Mutations in a nanobody designed against a cupin domain-containing protein

The target is a cupin domain-containing protein from Candidatus Kryptonia: MKLTRWDKSYKPDVEELKNILRSEGMTPYIWMDEPGTYYGNHSHAFDEVRWVVSGKMRYGVNNEEFVLGPGDRLDLPAGTIHWARVEGDEPVVYLCASK

The starting nanobody, numbered sequentially along its chain, is: QVQLVESGGGLVQAGGSLRLSCAVSGRTSSIVAMGWFRQAPGKEREFVATIFTRVGLSLYADSVKGRFTISRDTAKNMVFLQMNSLKIEDTALYYCAVAERSGSVPVEDSSYYNYWGQGTQVTVSS

The predicted pose of the binder on its target:
């Protein structure tokens, strides 16, 4: 898996991020989850990218935990077991993309 | 229980404008997103735009970006779709929809939305 932190001085723009994912050959979709939402351990048969636009999402991968905030990107190879939980009291809005 | 009533549809020439309105009533405190979908004859219902109630973010289908603007009046529980530079392919039945909670699908998916209006017809002529 690969974690890329946002290093820009401006807030992420959803259309900019969608365009980047499309240039990488992926089809992005927007997801929104409310506080308290939890996705238990699971995996996918395909490579997937998660890119946070607003709010925060906590991930557990390979016995490590980290929080994605606005602009943070997580690349999950096929078969990677992970869980996810909305962090804090605000909704998270994020892109999910795959080929 | 939530009720939605659309208005503002009609017949308009290509290049013209219309403003759709949706009055949302009932138990509205749990609504997290308000949006518009459309369905042309013989086609599947498609996403047009959505606005989140707790986040300052609006989303648009690529086909309408730059021409349509979604907005809301929080005090009156209304959502609007300003449609400019209308094209013949914008002809469709337009539905207002709202979502009460997050789901296991993207926000562009119609199954994300819990309540739907009856639709208002928009017809664009040459």

All structures and binding outcomes here are computed predictions, not measurements.

1. V32K and V105W replace a CDR1 valine resting on target Met32 and a CDR3 valine grazing target Trp31. Predicted binding stays about level, and the starting design remains the running best. Lys32 keeps the contact with target Met32 and reaches Glu34, while Trp105 still only grazes the target. These changes, and a few new contacts nearby, apparently bring no net benefit.

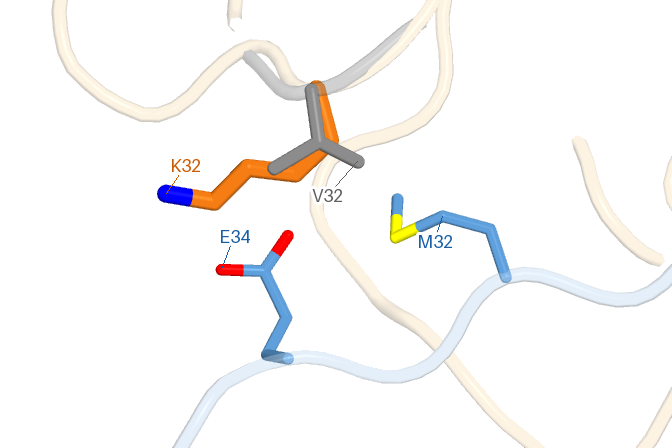
V32K beside target Met32 and Glu34, with the old side chain gray, the new one orange and target residues blue. In every panel, a dashed line is a polar contact in that particular model; the text goes by what most predictions agree on, which may be fewer bonds.

2. L57Y replaces a CDR2 leucine that lies against target Val93. The mutation severely compromises predicted affinity and is dropped. Tyr57 meets target Val14 instead, which suggests that the ring is too large for the leucine's place on this hydrophobic patch.

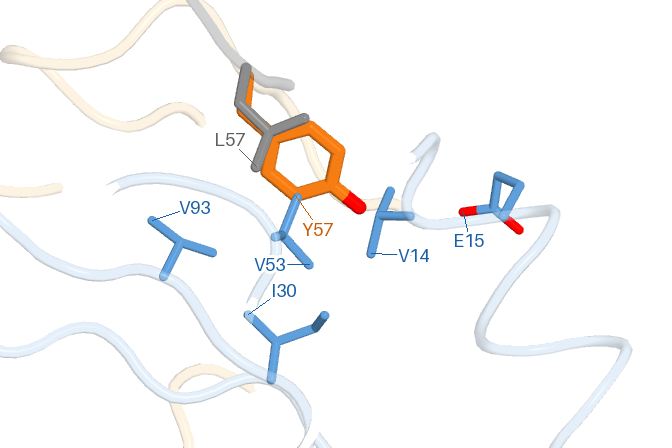
L57Y with target Val14, Glu15, Ile30, Val53 and Val93.

3. L57V, G103K and S104G change the same leucine and two CDR3 residues that brush target Trp31. The prediction is probably no real difference, and the running best stands. Val57 only skims target Val53, Ser54 and Val93, Lys103 finds no lasting partner, and Gly104 stays marginal. A smaller hydrophobic residue at 57 seems tolerable in this combination.

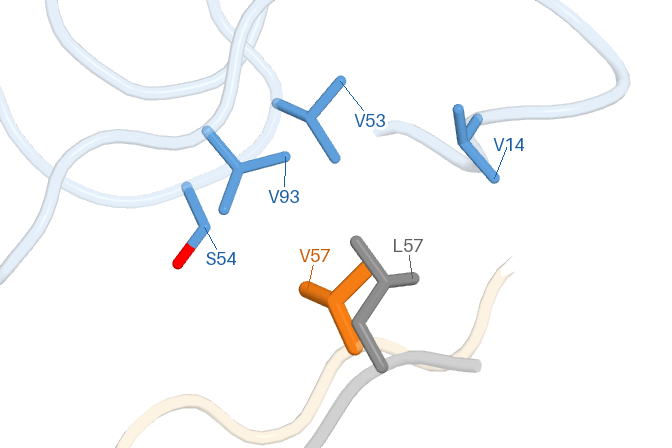
L57V with target Val14, Val53, Ser54 and Val93.

4. S102F, S104F and V105I enlarge three CDR3 residues. Ser102 has no stable contact, and the other two lightly touch target Trp31. Predicted binding drops sharply, and the mutant is discarded. It has no reliably modelled complex. Two phenylalanines may crowd or reshape the loop, but no single mutation can be blamed.

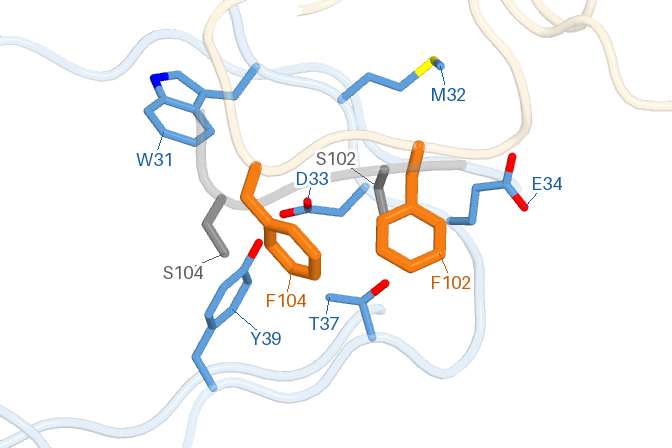
S102F and S104F with target Trp31, Met32, Asp33, Glu34, Thr37 and Tyr39.

5. V32Y and Y112I alter two neighbours of target Met32: Val32 presses against it, and CDR3 Tyr112 just reaches it. Together they badly compromise computed affinity, and neither is kept. The binder can no longer be placed with confidence. Added bulk at 32, loss of the ring at 112, or both could be responsible.

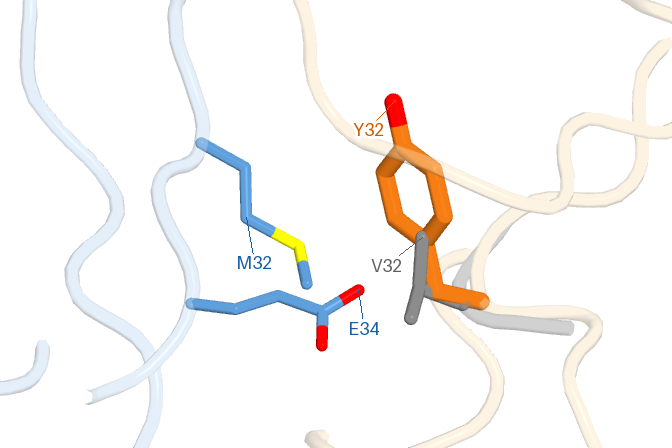
V32Y with target Met32 and Glu34.

6. Y112E changes only that tyrosine at the edge of target Met32. The prediction points to a large loss in affinity, so Tyr112 stays. No dependable binding mode emerges. Such a light contact does not explain the loss; the ring may support the conformation of CDR3 in a way that a charged glutamate cannot.

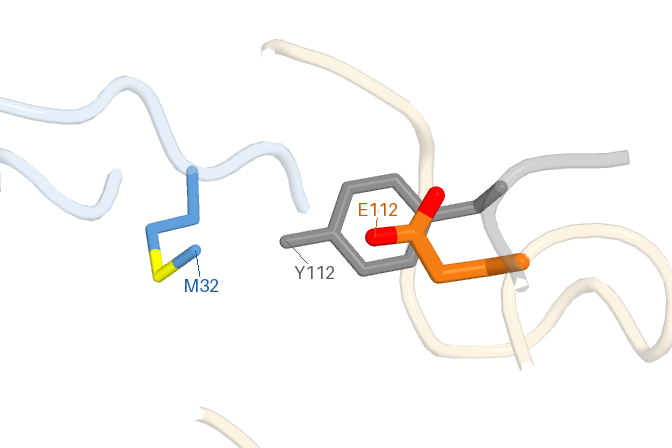
Y112E with target Met32.

7. L57I and P106I replace the leucine on target Val93 and a CDR3 proline lying against target Tyr29 and Trp31. Modelled binding falls steeply, and both are dropped. The mutant's position on the target is uncertain. Isoleucine branches close to the backbone and may fit poorly at either site, besides lacking the proline's restraint on the loop.

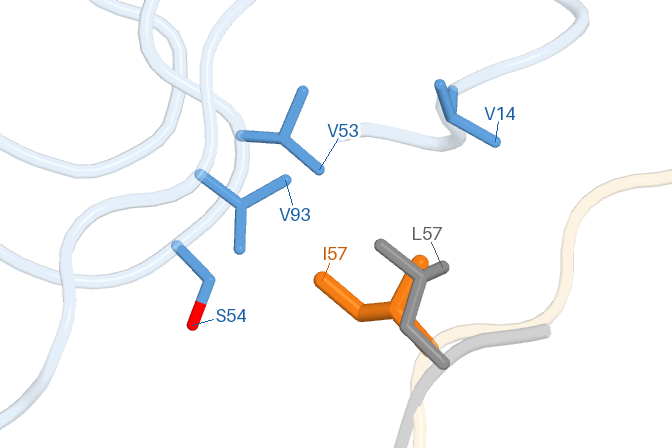
L57I with target Val14, Val53, Ser54 and Val93.

8. L59F changes a CDR2 leucine touching target Val14 and Ile30. E108H changes a CDR3 glutamate that touches target Tyr29 and Ile30 and hydrogen-bonds to the Ile30 backbone. The pair gives a much weaker predicted affinity and is not kept. Phe59 adds target Val93 to its contacts, but His108 retains only Tyr29. The lost hydrogen bond is a plausible cause, as is crowding at 59.

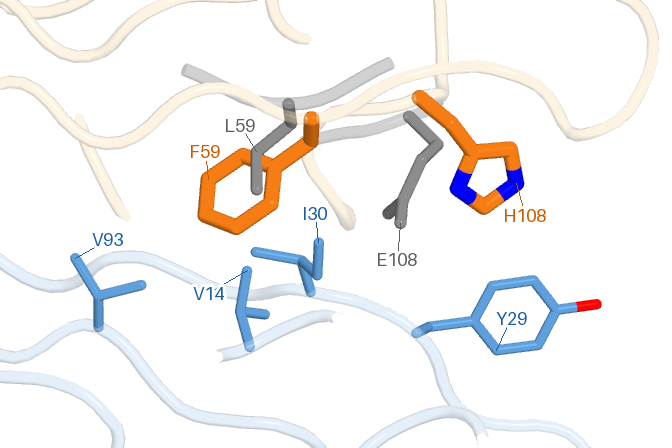
L59F and E108H with target Val14, Tyr29, Ile30 and Val93.

9. G56D replaces a CDR2 glycine with no stable target contact. The prediction is a probable gain in affinity, and this mutant becomes the running best. Asp56 has no steady partner either, but neighbouring Val55 now meets target Val93. The benefit may be indirect, with a less flexible residue settling the loop.

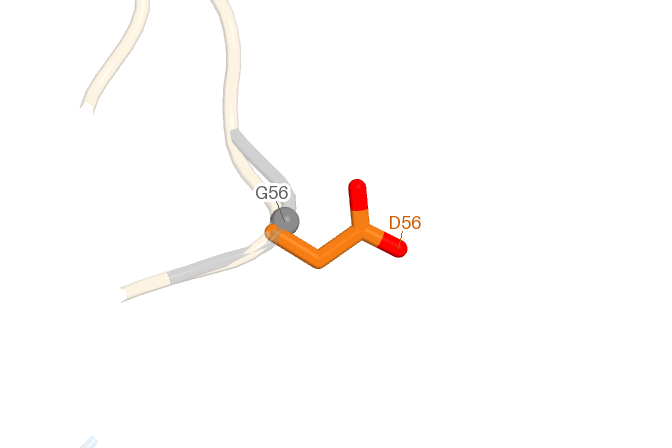
G56D, with no target residue close enough to be drawn.

10. V32Y, V107A and Y112T change both neighbours of target Met32, along with a CDR3 valine that rests on target Ile30 and hydrogen-bonds to its backbone. Predicted binding drops far below the running best, and none is kept. No trustworthy complex results. Alanine offers less hydrophobic surface, though mutant 6 suggests that losing Tyr112 could be enough.

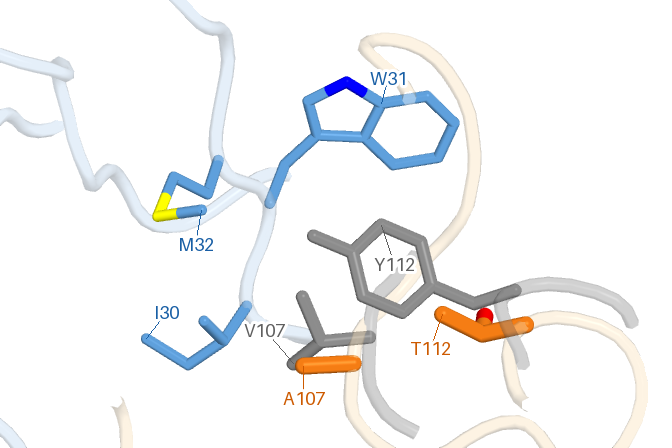
V107A and Y112T with target Ile30, Trp31 and Met32.

11. V105I and P106K replace the valine grazing target Trp31 and the proline on target Tyr29 and Trp31. Introduced together, they improve predicted affinity, and both join G56D in the running best. Lys106 keeps both aromatic contacts, and the Ile105 backbone hydrogen-bonds to that of target Met32. Binder Gly103 gains backbone hydrogen bonds to target Glu34 and Thr37, and binder Arg54 bonds to the backbone of target Asp89. Removing proline may free CDR3 to pair along the target strand, although the two mutations are not tested apart.

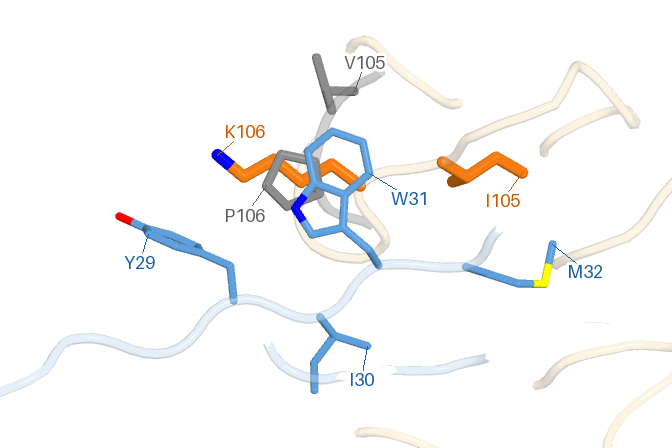
P106K and V105I with target Tyr29, Ile30, Trp31 and Met32.

12. S30N and G103S change a CDR1 serine without a lasting contact and the glycine bonded to target Glu34 and Thr37. Probably no real difference is expected, and neither is carried forward. Asn30 stays unengaged, while Ser103 keeps both bonds and leans on target Thr37. Since the bonds use the binder's backbone, either small residue presumably serves.

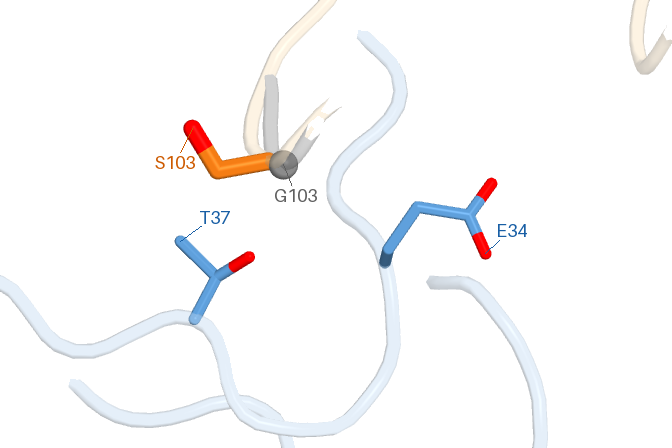
G103S with target Glu34 and Thr37.

13. K106N shortens the lysine lying across target Tyr29 and Trp31. Computed binding drops heavily, so Lys106 stays. Asn106 touches target Ile30 and Trp31 but leaves Tyr29, and binder Gly103 loses its bond to target Thr37. Lysine's hydrocarbon stem, like proline's ring, probably covers the aromatic pair better than a short polar amide does.

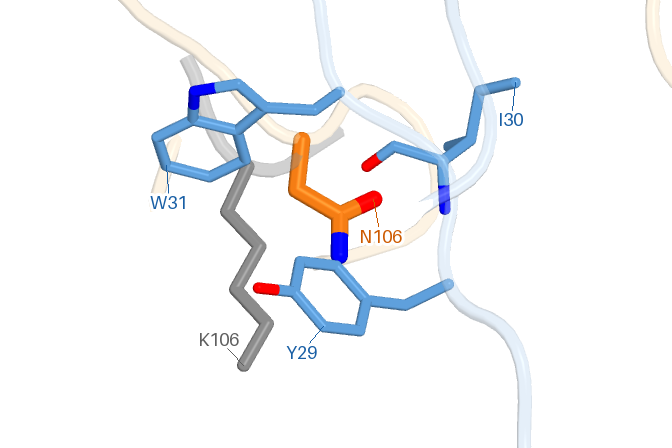
K106N with target Tyr29, Ile30 and Trp31.

14. L57S, R101H and K106D replace the leucine now on target Val53 and Val93, a CDR3 arginine salt-bridged to target Glu34, and the lysine on target Tyr29 and Trp31. Predicted affinity is severely compromised, and all three are dropped. The complex is too uncertain to read contacts from. Each mutation plausibly removes something useful, either nonpolar surface or a complementary charge.

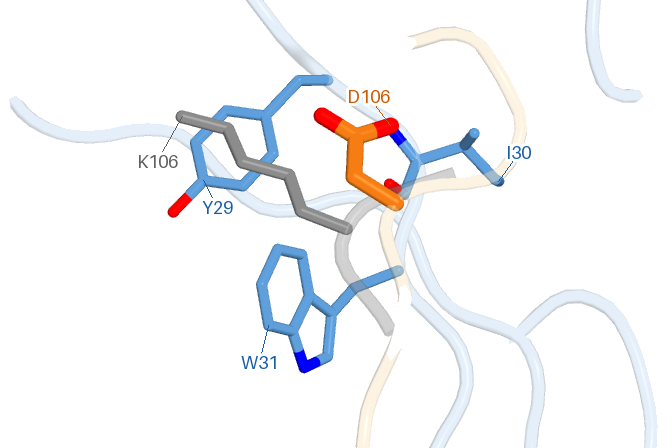
K106D with target Tyr29, Ile30 and Trp31.

15. G103S and V107I change the glycine bonded to target Glu34 and Thr37 and the valine against target Ile30 and Trp31. The prediction suggests no real difference, leaving the running best unchanged. Both positions keep their backbone bonds. Ser103 adds packing against target Thr37, while Ile107 holds target Ile30 but loses Trp31, so small gains and losses may cancel.

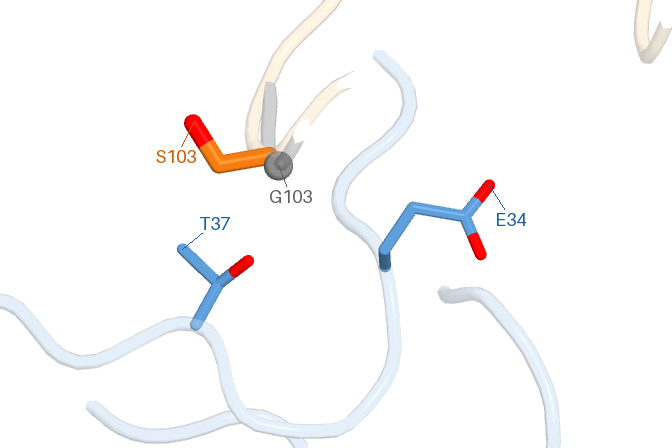
G103S beside target Glu34 and Thr37.

16. A33L, G103S and V107I repeat that pair and also enlarge a CDR1 alanine with no stable contact. Predicted binding rises, and all three enter the running best. Leu33 reaches target Met32, and Ile107 now spans target Ile30, Trp31 and Met32. Comparison with mutant 15 credits A33L in this background, probably because it completes a hydrophobic cluster around the methionine.

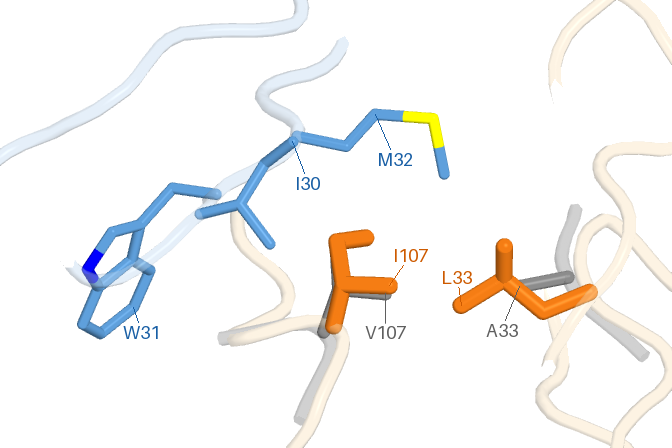
V107I and A33L with target Ile30, Trp31 and Met32.

17. R54E changes a CDR2 arginine that salt-bridges to target Glu34 and touches Pro91, and I107Y changes the isoleucine spanning target Ile30 to Met32. Together they give a far lower predicted affinity, and neither is kept. The binder shifts, and its Leu33 leaves target Met32. Glu54 sits near the like charge of target Glu34, while Tyr107 hydrogen-bonds to target Glu15 and Lys18 but loses backbone pairing with Ile30. Repulsion and excess bulk may both contribute.

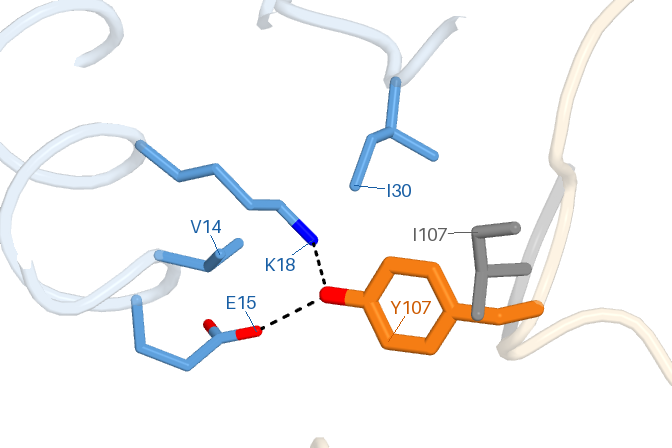
I107Y with target Val14, Glu15, Lys18 and Ile30, with the old binder laid onto the new pose.

18. R54T and L57S replace the same arginine and the leucine that now only skims target Val14, Val53 and Val93. The prediction is a probable loss in affinity, and both are dropped. Neither short polar residue holds a target contact. The missing salt bridge to target Glu34 is a likely factor, though it cannot be separated from the loss of the leucine.

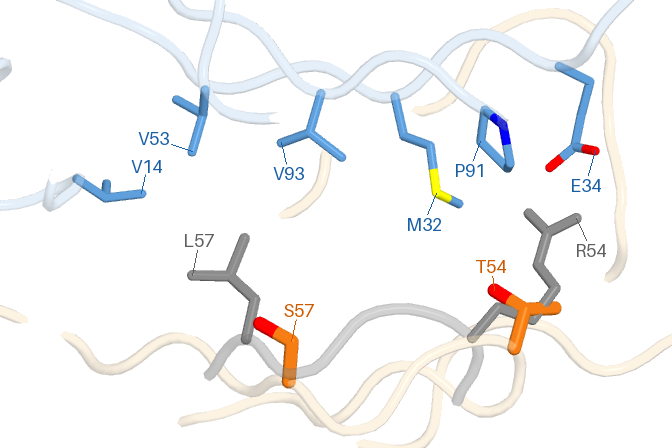
R54T and L57S with target Val14, Met32, Glu34, Val53, Pro91 and Val93.

The best design overall is mutant 16, which carries A33L, G56D, G103S, V105I, P106K and V107I. Its interface is modelled with confidence, and it is predicted to bind far better than the starting nanobody.

Its sequence is: QVQLVESGGGLVQAGGSLRLSCAVSGRTSSIVLMGWFRQAPGKEREFVATIFTRVDLSLYADSVKGRFTISRDTAKNMVFLQMNSLKIEDTALYYCAVAERSSSIKIEDSSYYNYWGQGTQVTVSS

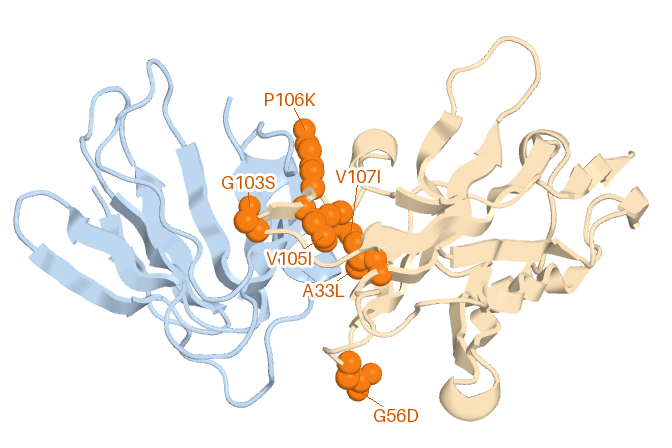
The whole final complex, with the target pale blue, the binder pale orange and side chains that differ from the start as orange spheres.

Against this target, the predictions favor a CDR3 that pairs along the target backbone, with binder positions 103, 105 and 107 bonded to target Glu34, Met32 and Ile30, respectively. Glycine or serine suits 103, and valine or isoleucine suits 107. Isoleucine at 105 is favored together with lysine at 106, whose long stem can cover target Tyr29 and Trp31.

They also favor hydrophobic binder residues around target Met32 (Val32, Leu33, Phe52 and Ile107), with Leu59 on target Val14 and Ile30. Binder Tyr112, which ends up against target Trp31, appears worth keeping, and Asp56 seems to help indirectly. Salt bridges complete the modelled interface, joining binder Arg54, Asp62 and Glu108 to target Glu34, Arg22 and Lys18, respectively.

Single mutations predict large penalties for tyrosine at binder position 57, asparagine at 106 and glutamate at 112. Less certainly, because they appear only in combinations, the predictions disfavor aromatic residues at 102, 104 or 107 and the replacement of Arg54 or Glu108.